# Editing a minibinder against General stress protein 26

The target, General stress protein 26 from Bacteroidota: MEHAEDHLKNLEGPEAKAKLKELVEKAENCFFCSGIKTGLPFSTRPMSEQLVDEDGSIWFLSRKDSGKNAEIAEDPFVQLLFQADKHTGYISIYGIAETIDDQQKIDELWQPMFKVWFEKGKNDPMISLIKVDPTQGYYWDTKHGKAVAFLKIAVSLVTGKAMDDSVEGRLDVS

The starting binder: GLTPEQKEFLNQLVMAYRERVEEYEEALRKVDPKDKEIREALKEKYKRFKEHFRNLFVSIAKSLGADDEEIKEYLKEMN

Modelled complex:
């Protein structure tokens, strides 16, 4: 049955950020799609979020590889596809990505297991942080066969104009 | 029915998944046998990775209009 109106309903402000944090932390893993304004085919890869801040920012710890930083620098618009509950749907989060060099944040996120990919430990110069500032979020309910909007996040202070009309059509992941 | 662009995107998800599987398997081969805690954490993360991403793929493919037969074919490449 329909969960809501035909239109996507958006939460805003602190309520939207709290809902996003809840859903993303539960999911942990996503397909990280970059280059979404450049066109198909997107670059995509599995990634695990490491932290969702109280302001809704989603942080990833990654190794510099295959031009990922350059892709984000050329086209910072990303789409994150997180698993919702098993077999009930997925979550699509649109946002603006940037690479950040912040040793304090790296220290905060570091886990001993990461040394399998960063042999020099938490001070490995190949470590890269990616911060995603979400702008819109959609929940796809595959059990009931429809999309349900659950939030609209205020545009990040980083690029306020860039997100005002541009990602609404990405709900269907084409 | 899936458009050509949607098929290409789903193929990219499968390939991205397979690349990550290879990365996990290589990491497991290289982890120092003395680091039992790290090895067990890596095994658990790999197990959850496979479960999570196969389920996520199915959800995405269904949202794009793939039928059960198409999804089964994609999943054969996501062992």
């Amino acid at each position: 049955m329909e969960h809501a109106e035909d239109h996507l309903k958006n939460l805003e402000g602190p309520e939207a950020k709290a809902k996003l944090k809840e859903l993303v932390e539960k999911a942990e893993n996503c397909f990280f799609c970059s280059g979404i304004k450049t066109g198909l085919p997107f670059s995509t890869r599995p990634m695990s979020e490491q932290l969702v801040d109280e302001d809704g920012s989603i942080w990833f710890l990654s190794r510099k590889d295959s031009g990922k930083n350059a892709e984000i620098a050329e086209d910072p618009f990303v789409q994150l596809l997180f698993q919702a509950d098993k077999h009930t749907g997925y979550i699509s989060i649109y946002g603006i990505a940037e690479t950040i060099d912040d040793q304090q944040k790296i220290d905060e996120l570091w886990q001993p297991m990461f040394k399998v990919w960063f042999e020099k430990g938490k001070n490995d110069p190949m470590i890269s942080l990616i911060k995603v500032d979400p702008t819109q979020g959609y929940y796809w309910d595959t059990k009931h066969g429809k999309a349900v909007a659950f939030l609209k996040i205020a545009v990040s202070l980083v690029t306020g104009k860039a997100m005002d009309d541009s990602v609404e059509g990405r709900l269907d992941v084409s | 029915g899936l458009t050509p662009e949607q098929k290409e995107f789903l193929n990219q998800l499968v390939m991205a998944y397979r690349e990550r599987v290879e990365e996990y398997e290589e990491a497991l081969r290289k982890v120092d046998p003395k680091d039992k805690e790290i090895r067990e954490a890596l095994k658990e993360k790999y197990k959850r990775f496979k479960e999570h991403f196969r389920n996520l793929f199915v959800s995405i493919a269904k949202s794009l209009g793939a039928d059960d037969e198409e999804i089964k074919e994609y999943l054969k490449e996501m062992n």

Two binder helices lie across a target sheet bearing Phe31, Pro46, Leu81 and Tyr90, and reach a helical patch around Val116 and Trp117. All structures and binding effects here are computed, and none is measured.

Each variant is compared with the template, the best design so far. Edited residues belong to the binder, and the residues they touch to the target.

## Tyrosine 17 to valine, leucine 64 to phenylalanine

Q: Tyr17, in the first helix, grazes Pro46; Leu64, in the second, meets Asp172 and Val173. Could these edits loosen the binder's grip?

A: No, the predicted grip tightens, and this variant becomes the template. Val17 reaches Phe31, Phe64 meets Leu151, and binder residues 56 and 59 gain hydrogen bonds to Gln83. Better nonpolar packing may explain the gain.

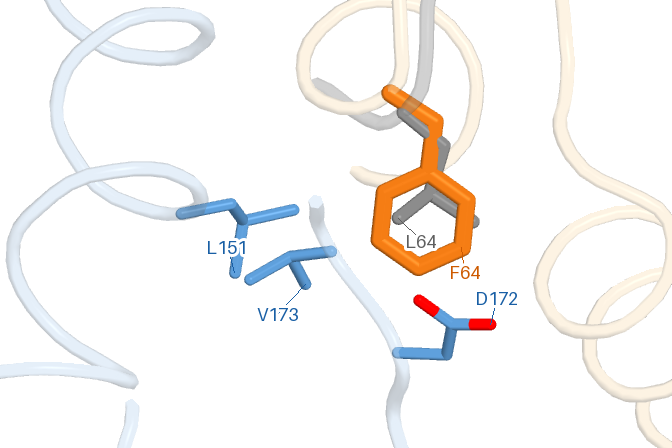
Leucine 64 to phenylalanine near target Leu151, Asp172 and Val173, with old side chains gray, new ones orange and target residues blue. Dashes in these pictures mark polar contacts in a single prediction; the discussion ignores those that don't recur across predictions.

## Leucine 13 to tyrosine, alanine 41 to glycine, phenylalanine 53 to isoleucine, leucine 56 to tyrosine

Q: Leu13, Phe53 and Leu56 surround Phe31, while Ala41 brushes Met113. Do these edits cost us any binding?

A: Yes, much predicted binding is lost, and no reliable complex emerges. Two bulky tyrosines may crowd the sheet, while glycine can weaken a helix.

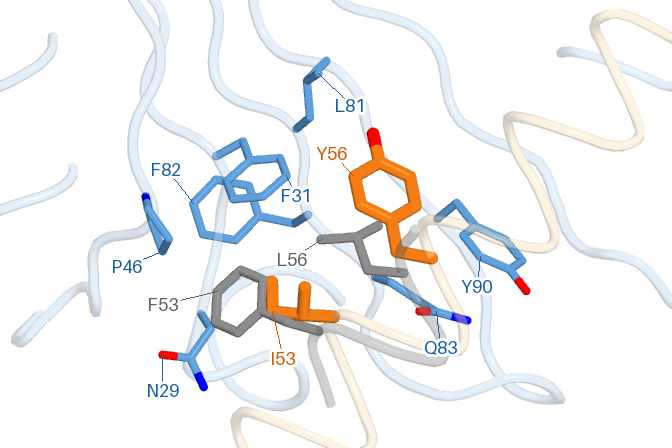
Leucine 56 to tyrosine and phenylalanine 53 to isoleucine, near target Phe31, Pro46 and Leu81.

## Valine 31 to tyrosine, lysine 45 to asparagine, asparagine 55 to tyrosine, serine 63 to tryptophan

Q: Val31, in a loop, touches Val116. Lys45 pairs with Glu28, Asn55 skims Gln83 and His87, and Ser63 hydrogen-bonds to Tyr90. Is this variant worth pursuing?

A: No, it is predicted to bind worse. Tyr31 keeps Val116 and Tyr55 finds Lys86, but Asn45 loses the salt bridge and Trp63 leaves Tyr90 for residues 149–151. Tryptophan may be too large to sit beside Tyr90.

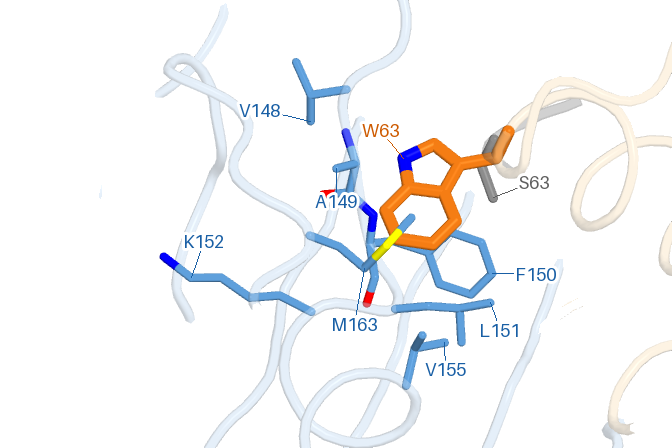
Serine 63 to tryptophan near target Ala149, Phe150 and Leu151.

## Glutamate 5 to proline, glutamine 12 to leucine, isoleucine 38 to leucine, leucine 42 to arginine

Q: Glu5 grazes Leu171, and Gln12 grazes Pro41. In the second helix, Ile38 rests on Pro112 and Met113, and Leu42 on Val116 and Trp117. Could these edits weaken the grip?

A: Yes, the predicted grip loosens sharply, leaving the binder's placement uncertain. Arginine puts a charge against a greasy patch, and proline may disturb the first helix.

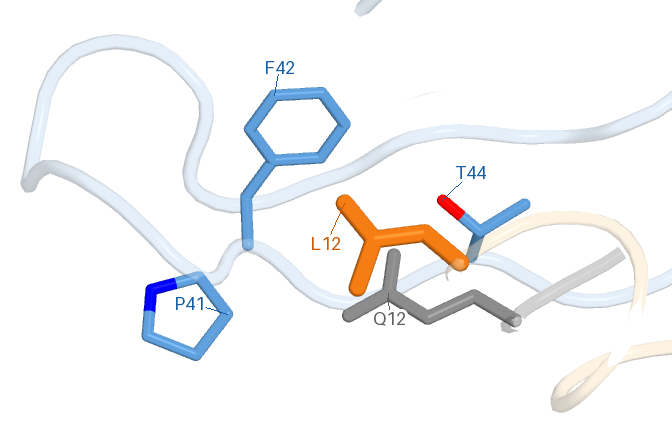
Glutamine 12 to leucine near target Pro41, Phe42 and Thr44.

## Valine 17 to alanine, lysine 45 to arginine

Q: Val17 touches Phe31; Lys45 bonds to Glu28 and Ser48. Is there a cost in binding?

A: Yes, predicted binding falls. Arg45 trades those partners for Gln111, and Ala17 only brushes Pro46. Alanine is probably too short to reach Phe31.

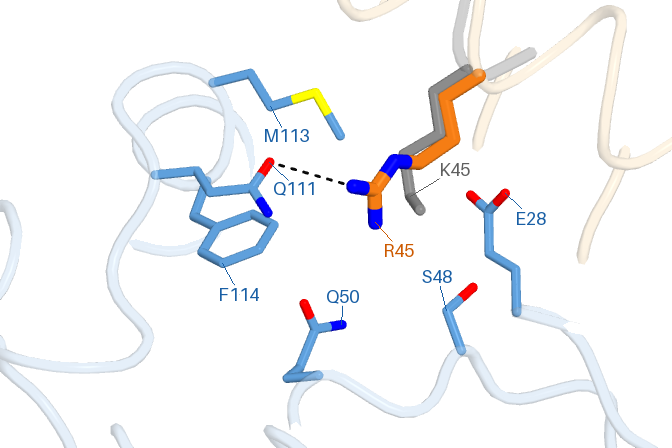
Lysine 45 to arginine near target Glu28, Ser48 and Gln111.

## Arginine 48 to methionine, phenylalanine 53 to tyrosine

Q: Arg48 forms a salt bridge with Glu28, and Phe53 covers residues 29–31 and Pro46. Is this variant worth pursuing?

A: Not for binding, which is predicted to stay about level. Met48 has no lasting partner, while Tyr53 keeps the packing and hydrogen-bonds to the Cys30 and Met47 backbones. The effects may cancel, or both be small.

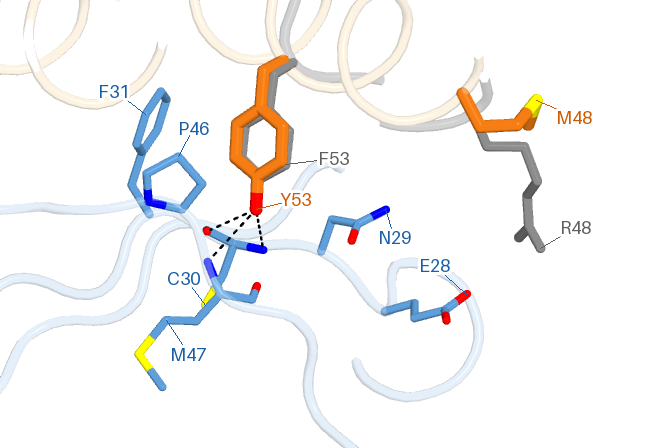
Phenylalanine 53 to tyrosine and arginine 48 to methionine, near target Glu28, Cys30, Phe31 and Met47.

## Alanine 16 to proline, phenylalanine 53 to lysine

Q: Ala16 lightly touches residues 44–46, and Phe53 lies against Phe31 and Pro46. Could these edits cost some grip?

A: Yes, the modelled grip loosens. Pro16 meets Arg45, but Lys53 hardly reaches Phe31. Lost nonpolar packing and a proline-strained helix are both plausible causes.

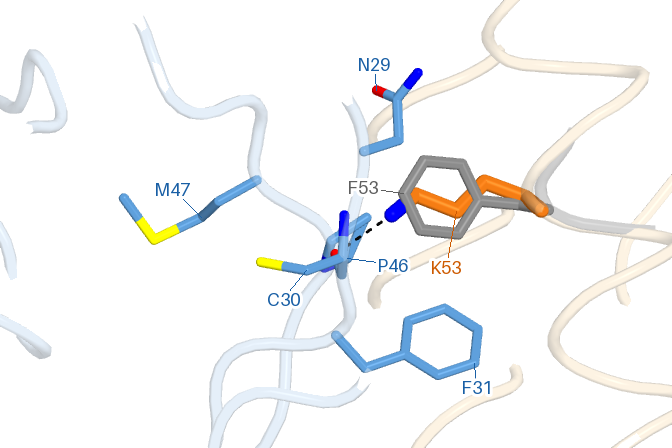
Phenylalanine 53 to lysine near target Asn29, Phe31 and Pro46.

## Valine 17 to leucine, isoleucine 38 to glutamate, leucine 42 to tyrosine, isoleucine 60 to alanine

Q: Val17 and Ile60 share Phe31, while Ile38 and Leu42 cover the helical patch. Do these edits cost us anything?

A: Yes, predicted binding drops steeply, with no dependable arrangement of the complex. Glu38 brings charge to a nonpolar surface and Ala60 removes bulk from the sheet, so both regions may suffer.

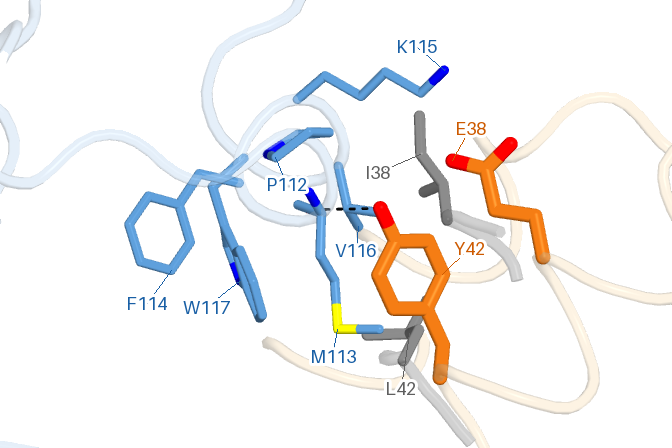
Leucine 42 to tyrosine and isoleucine 38 to glutamate, near target Pro112, Met113, Val116 and Trp117.

## Phenylalanine 9 to tyrosine, valine 17 to alanine, arginine 20 to aspartate, phenylalanine 53 to tyrosine

Q: Phe9 nestles among Cys33, Phe42 and Leu81. Val17 touches Phe31, Arg20 touches Pro46, and Phe53 touches both. Is this variant worth pursuing?

A: No, it is predicted to bind far worse, and its position is unresolved. Tyr53 is tolerated in an earlier variant, so suspicion falls on a hydroxyl in Phe9's nonpolar pocket and the shorter residues at 17 and 20.

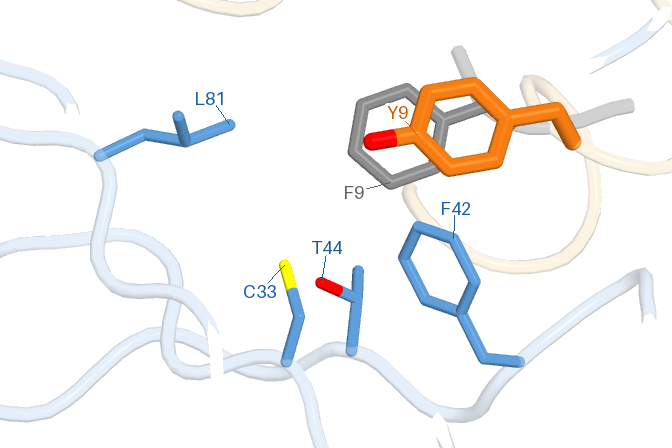
Phenylalanine 9 to tyrosine near target Cys33, Phe42 and Leu81.

## Threonine 3 to leucine, histidine 52 to asparagine

Q: Thr3, in the opening loop, has no regular partner; His52 hydrogen-bonds to Asn29's backbone. Could these edits loosen the grip?

A: No, the predicted grip stays much as before. Leu3 finds Arg170, while Asn52 only skims Asn29. Histidine's bond seems dispensable, unless the new contact compensates.

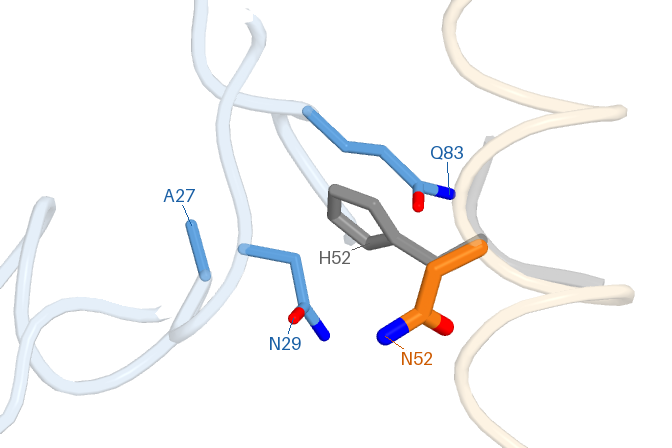
Histidine 52 to asparagine near target Ala27, Asn29 and Gln83.

## Glutamate 5 to alanine, glutamine 12 to isoleucine, histidine 52 to glutamate, phenylalanine 53 to methionine

Q: Glu5 and Gln12 make only glancing contacts. His52 bonds to Asn29, and Phe53 covers Phe31 and Pro46. Do these edits cost us any binding?

A: No, predicted binding improves, and this variant becomes the template. Glu52 hydrogen-bonds to Asn29 and the backbones of Glu28 and Asn29, and binder Arg48 gains a bond to Lys26's backbone. Met53 keeps most of the packing, while Ala5 and Ile12 remain peripheral. The polar network may outweigh the loss of the binder's bonds to Gln83, though no edit is tested alone.

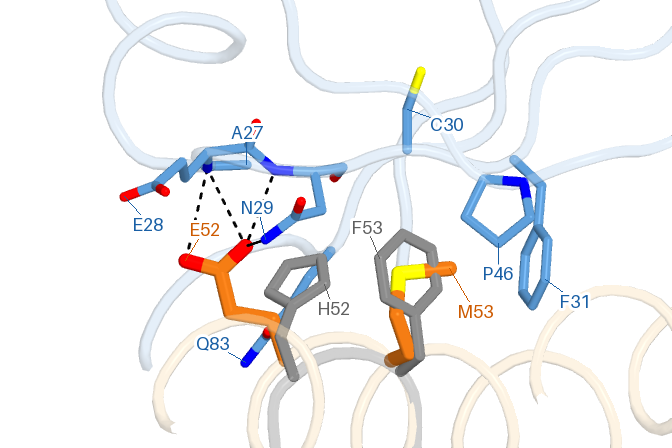
Phenylalanine 53 to methionine and histidine 52 to glutamate, near target Glu28, Asn29, Phe31 and Pro46.

## Glutamate 8 to aspartate, valine 17 to tyrosine, leucine 42 to glutamine, leucine 56 to alanine

Q: Glu8 brushes Pro41, Val17 meets Phe31, and Leu42 covers Val116 and Trp117. Leu56 spans Phe31, residues 81–83 and Tyr90. Is this variant worth pursuing?

A: No, it is expected to bind far worse. Asp8 loses touch, Tyr17 leaves Phe31, Gln42 shifts to Met113, and Ala56 keeps only Phe31. Thinner packing in both nonpolar regions is the likely cause.

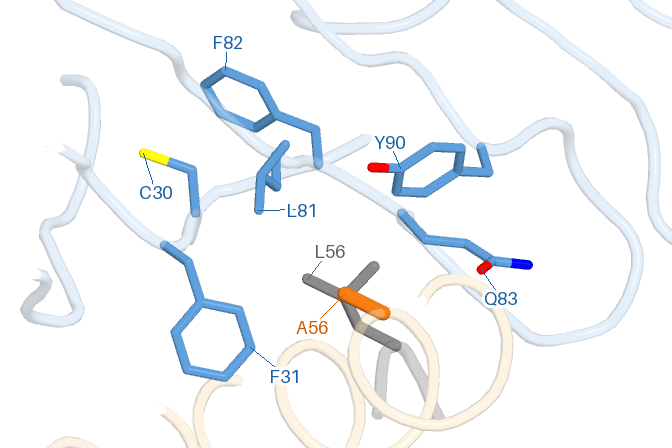
Leucine 56 to alanine near target Phe31, Leu81 and Tyr90.

## Phenylalanine 49 to glutamine, serine 59 to threonine

Q: Phe49 rests on Asn29 and Pro46, and Ser59 on Tyr90. Could these edits cost some grip?

A: Yes, the predicted grip loosens. Gln49 hydrogen-bonds to Asn29, and Thr59 to Gln83 and His87's backbone, yet binder Tyr24, Ala27 and Ile38 lose contacts on the helical patch. The new bonds may come at the price of a shifted fit.

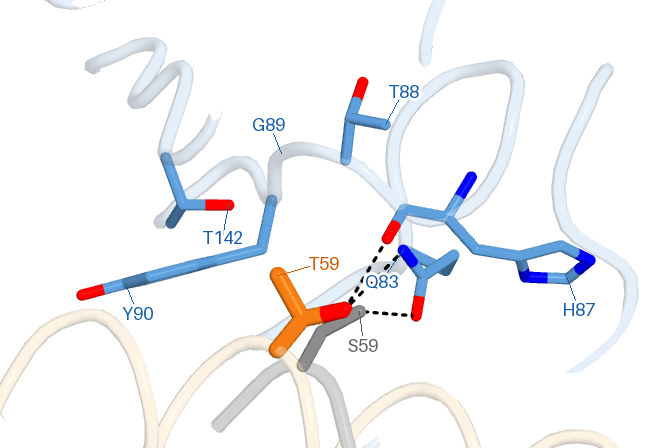
Serine 59 to threonine near target Gln83, His87 and Tyr90.

## Leucine 13 to glutamate, arginine 48 to threonine, phenylalanine 49 to methionine, phenylalanine 64 to lysine

Q: Leu13 touches Phe31 and Thr44, Arg48 pairs with Glu28, Phe49 meets Asn29 and Pro46, and Phe64 now touches Val173. Is there a cost in binding?

A: No appreciable cost; predicted binding holds. Glu13 keeps Phe31, Thr48 touches Glu28 without a salt bridge, Met49 keeps Asn29, and Lys64 disengages. These positions appear forgiving, though the contacts do not explain why charge at 13 is tolerated.

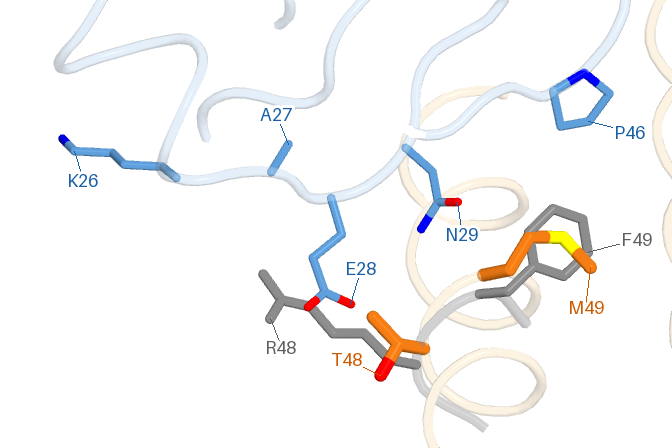
Arginine 48 to threonine and phenylalanine 49 to methionine, near target Glu28, Asn29 and Pro46.

## Glutamine 6 to leucine, alanine 27 to arginine, methionine 53 to isoleucine, serine 63 to methionine

Q: Gln6 touches Val173, and Ala27 touches Val116 and Trp117. Met53 spans Asn29, Phe31 and Pro46, and Ser63 bonds to Tyr90. Is this variant worth pursuing?

A: No, it is predicted to bind worse. Arg27 gains a bond to Val116's backbone, but Leu6 disengages, Ile53 loses Asn29, and Met63 cannot keep serine's hydrogen bond. Binder Glu52 also sits near target Glu28, so repulsion may add to those losses.

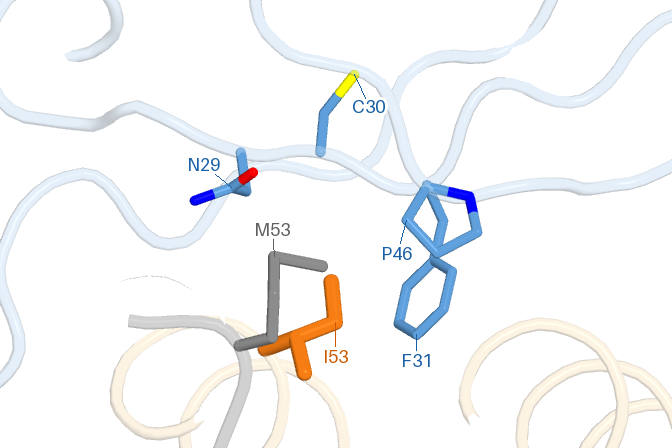
Methionine 53 to isoleucine near target Asn29, Phe31 and Pro46.

## Isoleucine 12 to phenylalanine, leucine 56 to glutamine

Q: Ile12 skims Pro41, Phe42 and Thr44; Leu56 sits among Phe31, Leu81 and Tyr90. Could these edits loosen the grip?

A: Yes, the computed grip weakens greatly. Phe12 settles on Pro41, and Gln56 hydrogen-bonds to Leu81's backbone and Gln83 but loses Tyr90. Those bonds probably cannot repay the burial of a polar amide.

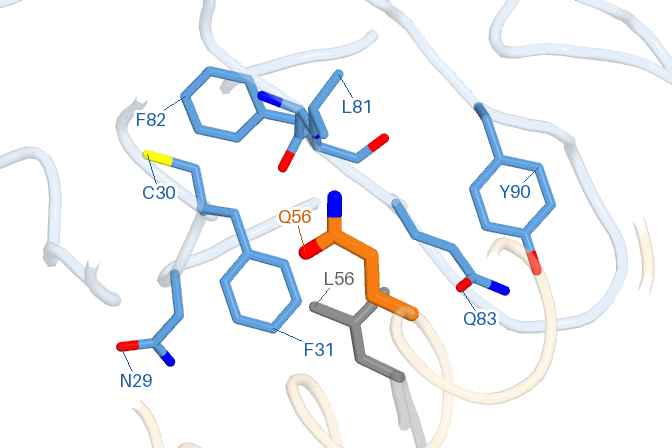
Leucine 56 to glutamine near target Phe31, Leu81, Gln83 and Tyr90.

## Glutamate 23 to glutamine, lysine 45 to glutamate

Q: Glu23 grazes Trp117, while Lys45 bonds to Glu28 and Ser48 and leans on Met113. Do these edits cost us anything?

A: No, predicted binding roughly holds. Gln23 still grazes Trp117, and Glu45 keeps only Met113. Lysine's salt bridge therefore seems inessential, which points toward the accompanying edits in earlier losses involving position 45.

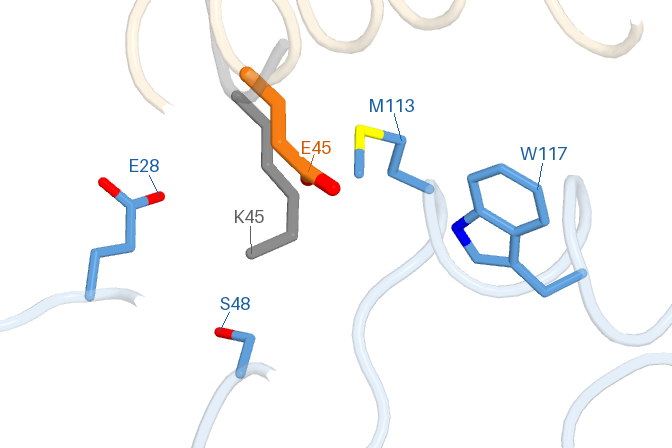
Lysine 45 to glutamate near target Glu28, Ser48 and Met113.

## Alanine 16 to tyrosine, lysine 45 to isoleucine, leucine 56 to isoleucine, isoleucine 60 to leucine

Q: Ala16 brushes residues 44–46, and Lys45 pairs with Glu28. Leu56 and Ile60 both touch Phe31, Leu81 and Tyr90. Is this variant worth pursuing?

A: No, it is predicted to bind far worse. Tyr16 meets Thr44 and Arg45, and Ile45 retains just Met113. Ile56 loses Tyr90, while Leu60 loses Phe31 and Leu81. Leucine and isoleucine differ only in branching, so shape probably matters here as well as greasiness.

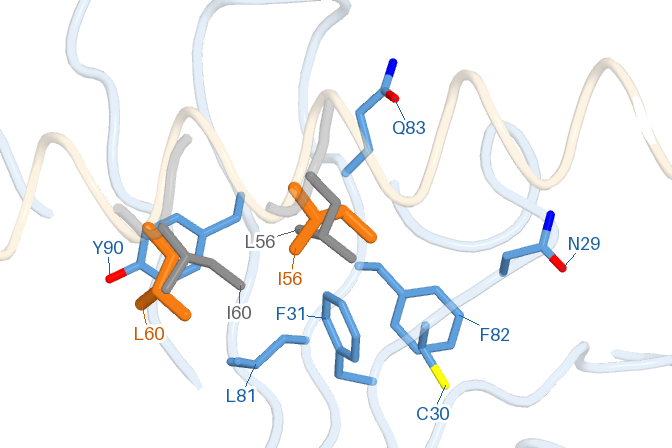
Leucine 56 to isoleucine and isoleucine 60 to leucine, near target Phe31, Leu81 and Tyr90.

## What this target wants

The best design carries Ala5, Ile12, Val17, Glu52, Met53 and Phe64. It is predicted to bind far better than the start, through a confidently modelled interface.

Its sequence: GLTPAQKEFLNILVMAVRERVEEYEEALRKVDPKDKEIREALKEKYKRFKEEMRNLFVSIAKSFGADDEEIKEYLKEMN

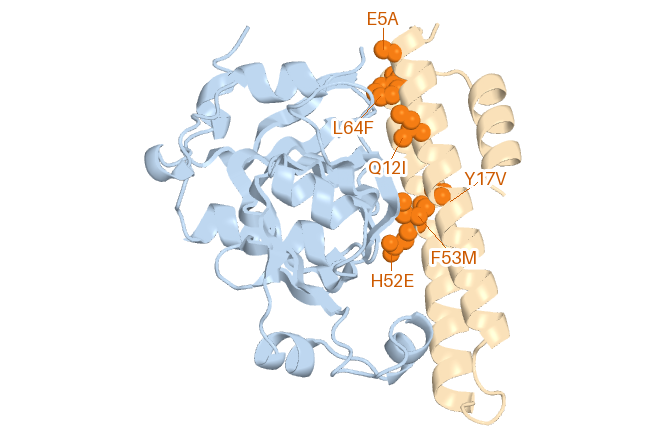
The final complex, with the target pale blue, the binder pale orange and side chains that differ from the start as orange spheres.

Because edits always come in groups, preferences at single positions are inferences. The predictions favor closely fitted nonpolar side chains over the target's Phe31, Pro46, Leu81 and Tyr90: binder Phe9, Val17, Leu56, Ile60, and methionine or an aromatic residue at 53. Every variant that replaces Leu56 fares far worse. The same holds for binder Ile38 and Leu42, which cover the target's helical patch.

At the edges, the predictions favor binder Glu52 bonding to the target backbone at 28–29, and a small Ser63 bonding to target Tyr90. Binder positions 45, 48 and 64 appear more flexible. The predictions disfavor proline within helices, charge at binder positions 38, 42 or 53, bulk at 63, and trading nonpolar packing for extra hydrogen bonds.